The binder covers a surface of bacterial ribose-5-phosphate isomerase made up of a β-strand near the start of the chain, the loops at either end of that strand, and the helices beside it. Nonpolar side chains lie there among charged and polar ones.

Target sequence: MTQKVKSGEAERGIMVCGTGVGASIAANKVKGIRAAVCHDIHSAHQSVEHDDVNVMCIGAKIVGSWLAQDLVESYLTAEFSTDEDCRRRVEMLHAMDAEG

The starting design is a 93-residue minibinder: PPRHARITKEPYPGYDPDGGGAYLINVRIPISKKYSKRRIRRLRRLAGRIVQNPIPLALVNETLNGALARAEAAEGEEPKEVLNIDILVIEHQ

A model of the two together, with the target as the first chain:
């Protein structure tokens, strides 16, 4: 899954596991992946809008099904901002990733 | 690009060290950049409902294709690219 997001074959990925924490750490080891754990609707939306998160991680043991539905909808409907500040922030993440 | 949405669900063994099952849902939605943002948001929303509902994949695929047909008719524009979403679900035992 992360390889398909990295290559651009998939625009976005969602991982659903126990807490989402381990999945987030593991996904971030793959170059080009920006993974985040999002357990509130605001952070799910802002993760895409400001940080161009391409893998959202949700803990099935943390959130109920109602919140999980809202998180997925918020994440998938969000769009990356065209603001130069947001673009520059993502470019910095890519540069850090390339040196790791 | 293809003219209709495709949804596949495949086993994804070996990811979960706790021995639970895992599966990957891939949702491919043909779109055009000229479709309105409202239509694109609806298509993304419909794709997201696959994860949360025990609805058969065929029914979800039919719903997506209905929305796509209406978008093409309303916008007069053929899809030129593919919106591709991967959803990995890790089941715990």
């Amino acid at each position: 899954m992360t390889q398909k997001v990295k290559s651009g074959e998939a625009e976005r990925g969602i991982m659903v596991c126990g807490t989402g924490v381990g999945a987030s750490i593991a996904a971030n080891k793959v170059k080009g992946i920006r993974a985040a754990v999002c357990h509130d609707i605001h952070s799910a939306h802002q993760s895409v809008e400001h940080d161009d998160v391409n893998v959202m991680c949700i803990g099935a043991k943390i959130v109920g099904s109602w919140l999980a539905q809202d998180l997925v909808e918020s994440y998938l409907t969000a769009e990356f901002s065209t603001d130069e500040d947001c673009r520059r922030r993502v470019e910095m993440l890519h540069a850090m990733d390339a040196e790791g | 690009p293809p003219r209709h949405a495709r949804i596949t669900k495949e086993p994804y063994p070996g990811y979960d060290p706790d021995g639970g099952g895992a599966y990957l849902i891939n949702v491919r939605i043909p779109i055009s950049k000229k479709y309105s943002k409202r239509r694109i948001r609806r298509l993304r929303r419909l794709a997201g409902r696959i994860v949360q509902n025990p609805i058969p994949l065929a029914l979800v695929n039919e719903t997506l294709n209905g929305a796509l047909a209406r978008a093409e008719a309303a916008e007069g524009e053929e899809p030129k690219e593919v919106l591709n979403i991967d959803i990995l679900v890790i089941e715990h035992q």

All structures and binding outcomes here are computer predictions, not measurements. Each variant is made from the baseline, the best design so far, and compared with it. Edits are always to the binder, and target residues are identified as such.

What does G48→K, which replaces a glycine in the binder's first helix with lysine, do to the starting design?

Result: Predicted affinity is lower, and the start remains the baseline. Lysine adds a long, positively charged side chain where there was none, but neither design can be placed reliably on the target, so contacts cannot explain the loss.

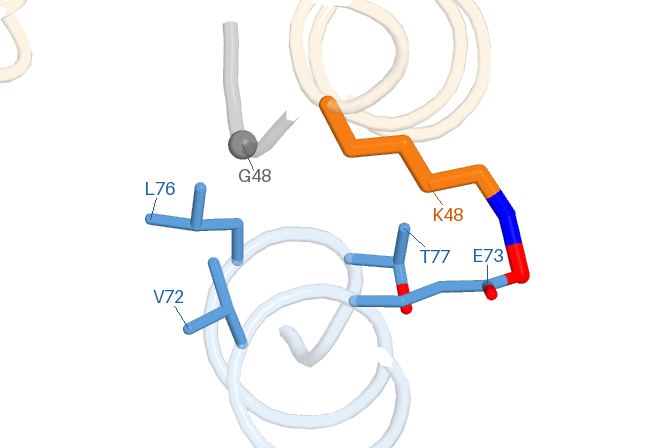
G48→K with target V72, E73, L76 and T77; in close-ups the old side chain is gray, the new one orange and target residues blue. The close-ups each come from a single predicted structure, whose polar contacts are dashed; the discussion ignores those that don't recur across predictions.

How does L88→N, in the binder's third strand, fare?

Result: It comes out behind in the prediction. Asparagine is polar and generally less suited to a strand than leucine. Either property could matter, though the binder's position is uncertain before and after the edit.

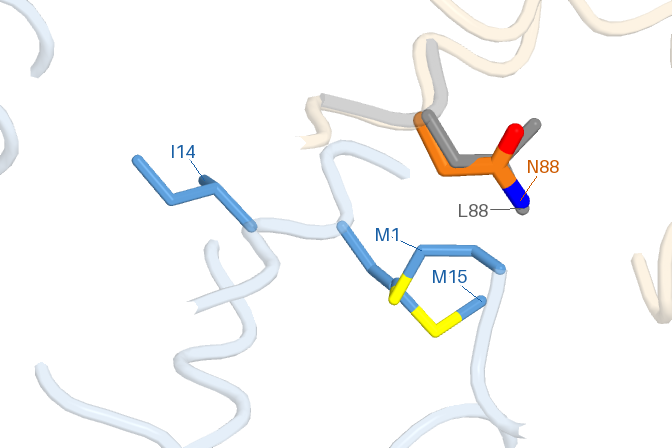
L88→N, shown with target M1, I14 and M15.

And L88→Q, a longer amide at the same position?

Result: This edit is also predicted to be damaging. There is still no dependable binding arrangement to inspect, but the two amides together suggest that position 88 prefers a nonpolar side chain.

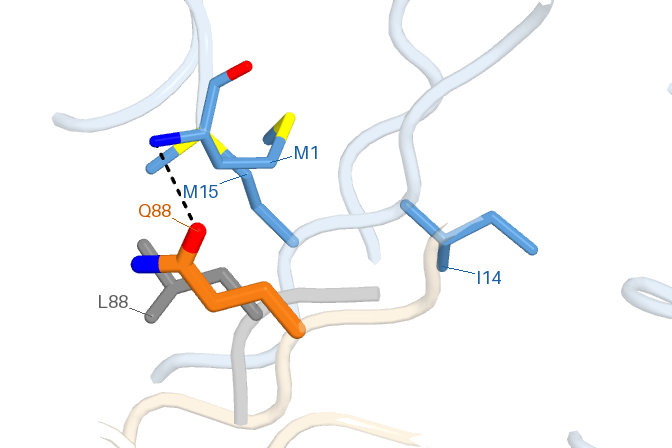
L88→Q, shown with target M1, I14 and M15.

What happens with Q52→S, in the loop between the binder's first two helices?

Result: Predicted affinity falls. Serine keeps the position polar while shortening its reach. With neither design docked convincingly, the cause is unclear.

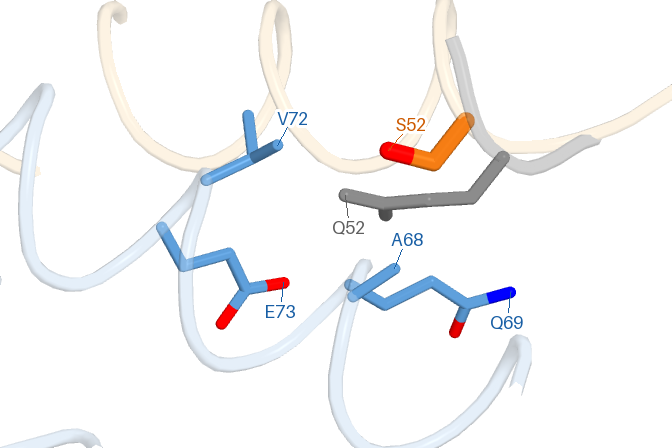
Q52→S, drawn with target A68, Q69, V72 and E73.

What if N84→K, L88→E and I90→E place charges along the third strand?

Result: The variant trails the baseline in the prediction, and its placement remains unresolved. Trading two nonpolar side chains for glutamates may be unfavorable, in keeping with the other polar edits at 88, but the three changes cannot be separated.

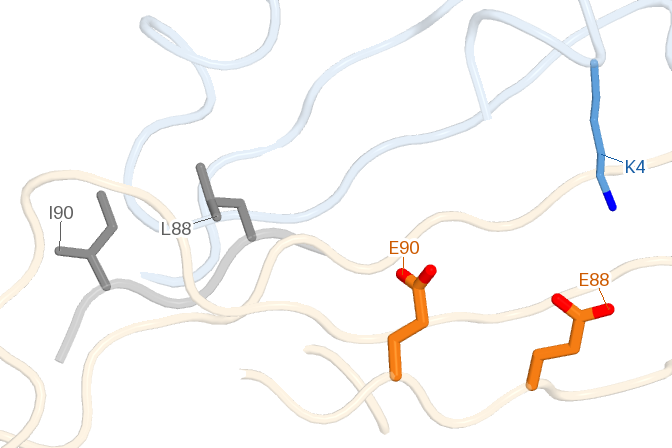
L88→E and I90→E with target K4, the old binder overlaid on the new pose.

How do L24→M in the second strand, R44→K in the first helix and L88→Q in the third strand perform together?

Result: The combination is predicted to be damaging, so the start is still the baseline. The first two edits conserve nonpolar character and positive charge, respectively. L88→Q is unfavorable alone and is a plausible cause, though there are no trustworthy contacts to confirm it.

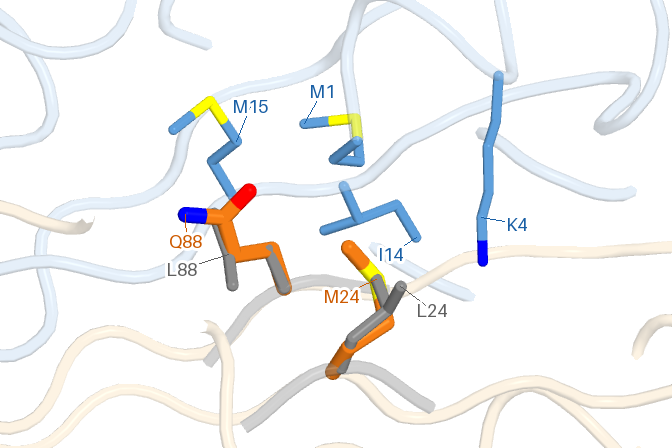
L88→Q and L24→M, with target M1, K4, I14 and M15.

What comes of trimming a leucine in the second helix with L59→A?

Result: Predicted affinity is higher, and the variant becomes the baseline. The binder now has a credible position on the target, yet A59 makes no lasting contact with it. The benefit is presumably indirect: a smaller side chain may let the helix settle differently.

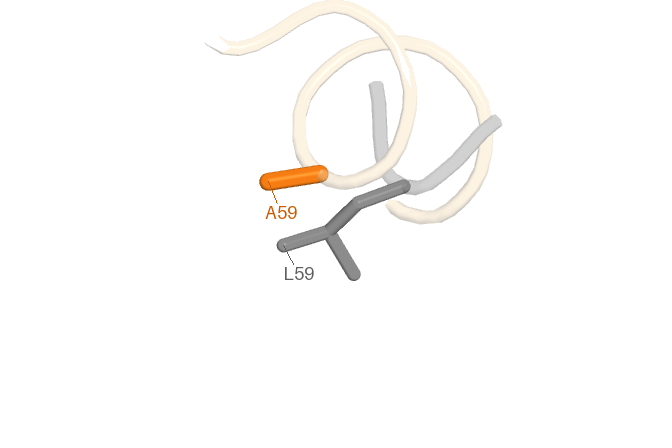
L59→A, with no target residue near enough to be drawn.

With A59 in place, what is the effect of P56→A and G66→V in the second helix, plus L88→I in the third strand?

Result: The variant comes out far ahead in the prediction, and all three edits join the baseline. Neither P56 nor G66 holds a contact with the target, whereas A56 grazes target V16 and V66 rests against target L76. I88 keeps the leucine's backbone hydrogen bonds to target I14 and V16 and its packing on M15, and also reaches target M1.

The binder shifts as well. Its Y15 settles on target G22 and A23, and its I55 on target V16. Binder R41 leaves target T77, while R44 gives up both a salt bridge to target E11 and a like-charge approach to target R12. Proline and glycine tend to destabilize helices, and isoleucine suits strands, so a steadier fold may contribute, but no single edit can take the credit.

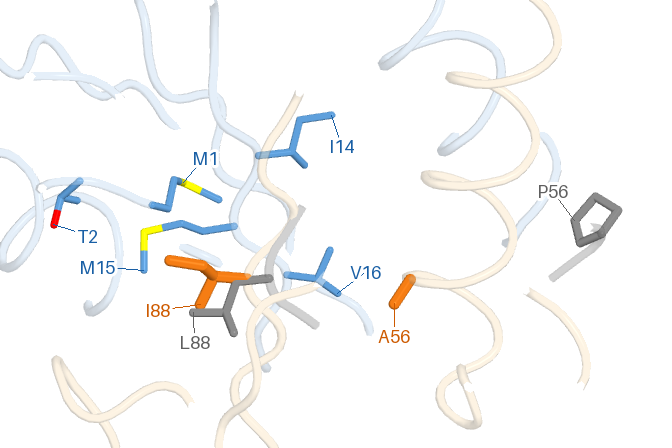
L88→I and P56→A, with target M1, T2, I14, M15 and V16.

Where do I55→N and A59→P in the second helix, with I90→E in the third strand, leave the design?

Result: Predicted affinity is much lower, and the edits are dropped. I55 sits against target V16, A60, V63, G64 and S65, a patch that N55 abandons. P59 loses the alanine's faint touch on target V72 and may distort the helix. E90 retains the backbone bond to target V16 and the packing on C17. The binder moves, and its R41 and R44 regain their earlier contacts. The helix edits look the likelier culprits, although neither is isolated.

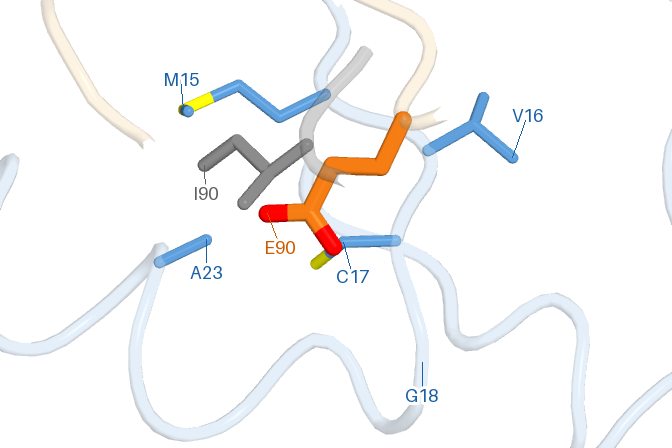
I90→E, shown with target M15, V16, C17, G18 and A23.

What about I55→Y and A56→M in the second helix, combined with N84→V in the third strand?

Result: This set is predicted to be severely damaging. Y55 covers the isoleucine's patch, extends to target A68 and hydrogen bonds to the backbone of target V63, while M56 presses on target V16. V84 still pairs with the backbone of target E11 but cannot make the asparagine's hydrogen bond to target E9. Binder A58 moves from target S65 to Q69, hinting that the added bulk displaces the helix.

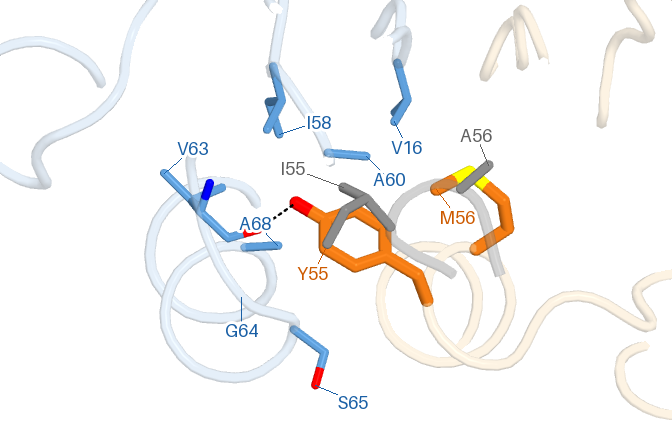
I55→Y and A56→M, with target V16, I58, A60, V63, G64, S65 and A68.

How does the design respond when E62→A removes a charge from the second helix?

Result: The edit is predicted to be tolerated, with about the same outcome, and the baseline keeps E62. Alanine still lies against target Q69, V72 and E73, without the glutamate's like charge beside E73. Binder N65 gains a hydrogen bond to target E73, but binder L24, D86 and I88 lose touch with target M1. These changes may cancel out.

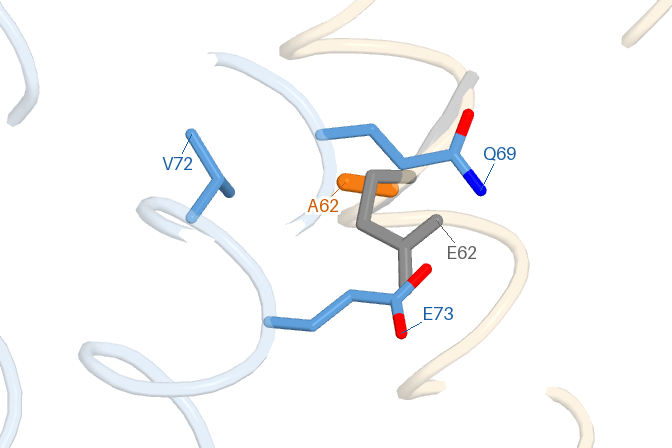
E62→A, drawn with target Q69, V72 and E73.

What does A56→L do on its own, early in the second helix?

Result: It comes out behind in the prediction. Leucine packs against target V16, which alanine only brushes, but binder I55 loses its own contact with that residue. A larger side chain at 56 seems to compete with its neighbor for the same space.

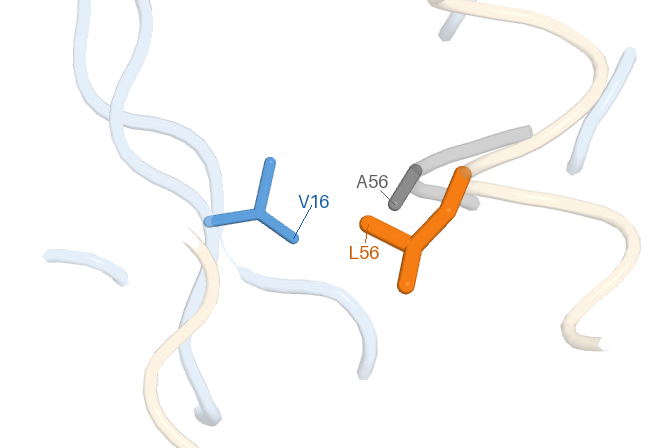
A56→L, shown with target V16.

And V66→L, farther along that helix?

Result: Predicted affinity is essentially unchanged, so V66 stays. Leucine keeps the contact with target L76 and extends to target E73 and T77. The site appears to have room for either nonpolar residue, without rewarding the extra reach.

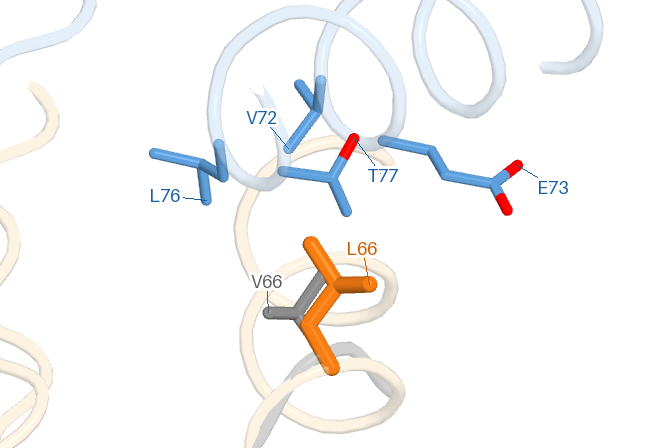
V66→L, with target V72, E73, L76 and T77.

What happens when I88→N puts an amide into the baseline's third strand?

Result: The variant falls far behind in the prediction. The backbone hydrogen bonds to target I14 and V16 survive, as does the contact with M1, but packing on target M15 is lost. Binder Y15 also comes away from target G22, A23 and A26. Backbone pairing alone seems insufficient: as the earlier polar edits suggest, position 88 probably needs a nonpolar side chain.

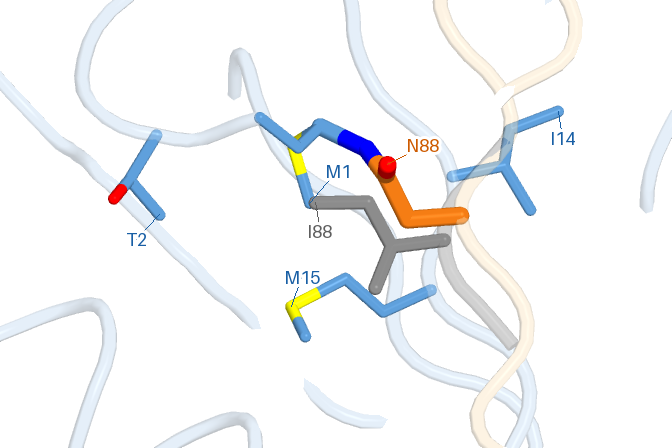
I88→N, drawn with target M1, T2, I14 and M15.

How do Y15→W in a binder loop, I55→W in the second helix and N84→H in the third strand fare as a group?

Result: Predicted affinity is far lower. W15 keeps the tyrosine's contacts with target G22, A23 and A26, and H84 preserves the hydrogen bonds to target E9 and E11. W55, however, has no stable hold on the target, and binder A58, E62 and T63 lose contact with target S65, E73 and L76, respectively. Tryptophan may be too large for position 55, though it is not tested alone.

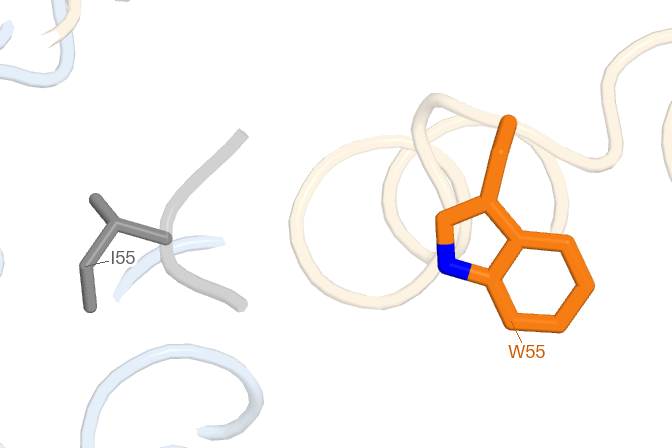
I55→W, with the old binder overlaid on the new pose and no target residue near enough to be drawn.

What follows from N53→S, in the loop before the second helix, together with N84→S and I85→V in the third strand?

Result: The variant comes out about level in the prediction, and the baseline is unchanged. S53 gives up only glancing contacts with target V16 and A60. S84 loses the hydrogen bond to target E9 but pairs with the backbone of R12 as well as E11. V85 trades packing on target E11 and R12 for I14, and keeps L76. These positions seem to accept smaller residues of similar character, at least in combination.

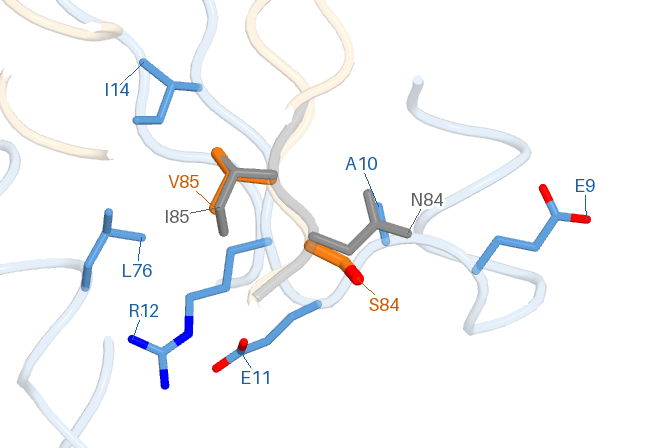
N84→S and I85→V, with target E9, A10, E11, R12, I14 and L76.

What is the effect of E62→D and T63→Y in the second helix, alongside I90→A in the third strand?

Result: Together they are predicted to be highly damaging. D62 adds a hydrogen bond to the backbone of target E73 but keeps a like charge near it. Y63 touches target L76, as threonine does, while binder V66 loses that contact. A90 holds the backbone bond to target V16 but no longer packs on C17, and binder N84 lets go of target E9 and A10. Crowding at 63, aspartate's poor fit to helices and lost packing at 90 could each contribute.

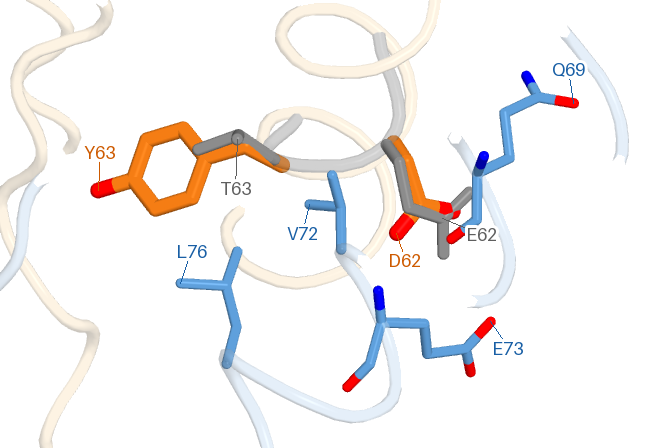
E62→D and T63→Y, with target Q69, V72, E73 and L76.

How does I55→Y, in the second helix, behave by itself?

Result: Predicted affinity is lower, and I55 stays. Tyrosine retains the isoleucine's contacts, adds target A68 and hydrogen bonds to the backbone of target A60 and V63. Yet binder A58 again moves from target S65 to Q69, and binder I85 loses target R12. The ring may gain its contacts at the expense of the overall fit. The loss is smaller than with A56→M and N84→V included, suggesting that one or both do additional harm.

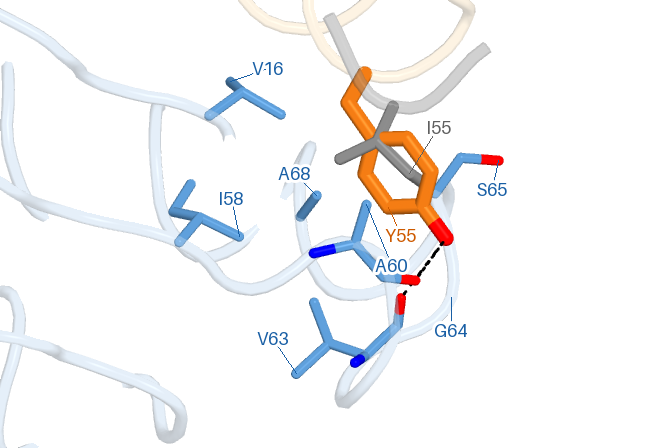
I55→Y, shown with target V16, I58, A60, V63, G64, S65 and A68.

The best design overall carries P56→A, L59→A, G66→V and L88→I. Its predicted affinity is far higher than that of the start, and its interface is modelled with confidence.

Its sequence: PPRHARITKEPYPGYDPDGGGAYLINVRIPISKKYSKRRIRRLRRLAGRIVQNPIALAAVNETLNVALARAEAAEGEEPKEVLNIDIIVIEHQ

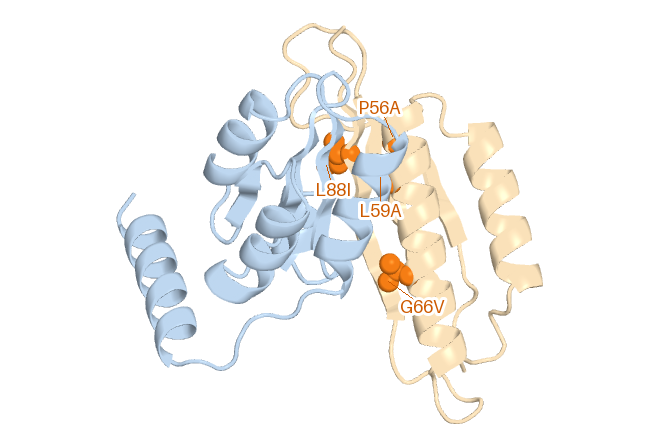
The whole final complex, with the target pale blue, the binder pale orange and side chains that differ from the start as orange spheres.

What does this target want from a binder?

The predictions favor a strand that pairs with the target's backbone from E11 to V16, through binder positions 84, 86, 88 and 90, with nonpolar side chains packing alongside. The clearest preference is at 88, where isoleucine covers target M1 and M15. Binder I87 meets target I14, and I90 meets target C17, though replacements at 90 are tested only with other edits. An aromatic loop residue, binder Y15, extends the interface over target G22, A23 and A26.

They also favor a closely fitted helix beside the strand: a medium-sized nonpolar residue at 55 against target V16 and the A60 to S65 stretch, small alanines at 56 and 59, and valine or leucine at 66 against target L76. There is latitude for alanine at 62 and, taken together, for serine at 53 and 84 with valine at 85.

The predictions argue against polar side chains at 88, aromatic rings at 55 and extra bulk at 56 or 59, and more tentatively against proline or glycine within the helix. An added contact does not by itself raise predicted affinity here, particularly when it costs neighboring residues their own.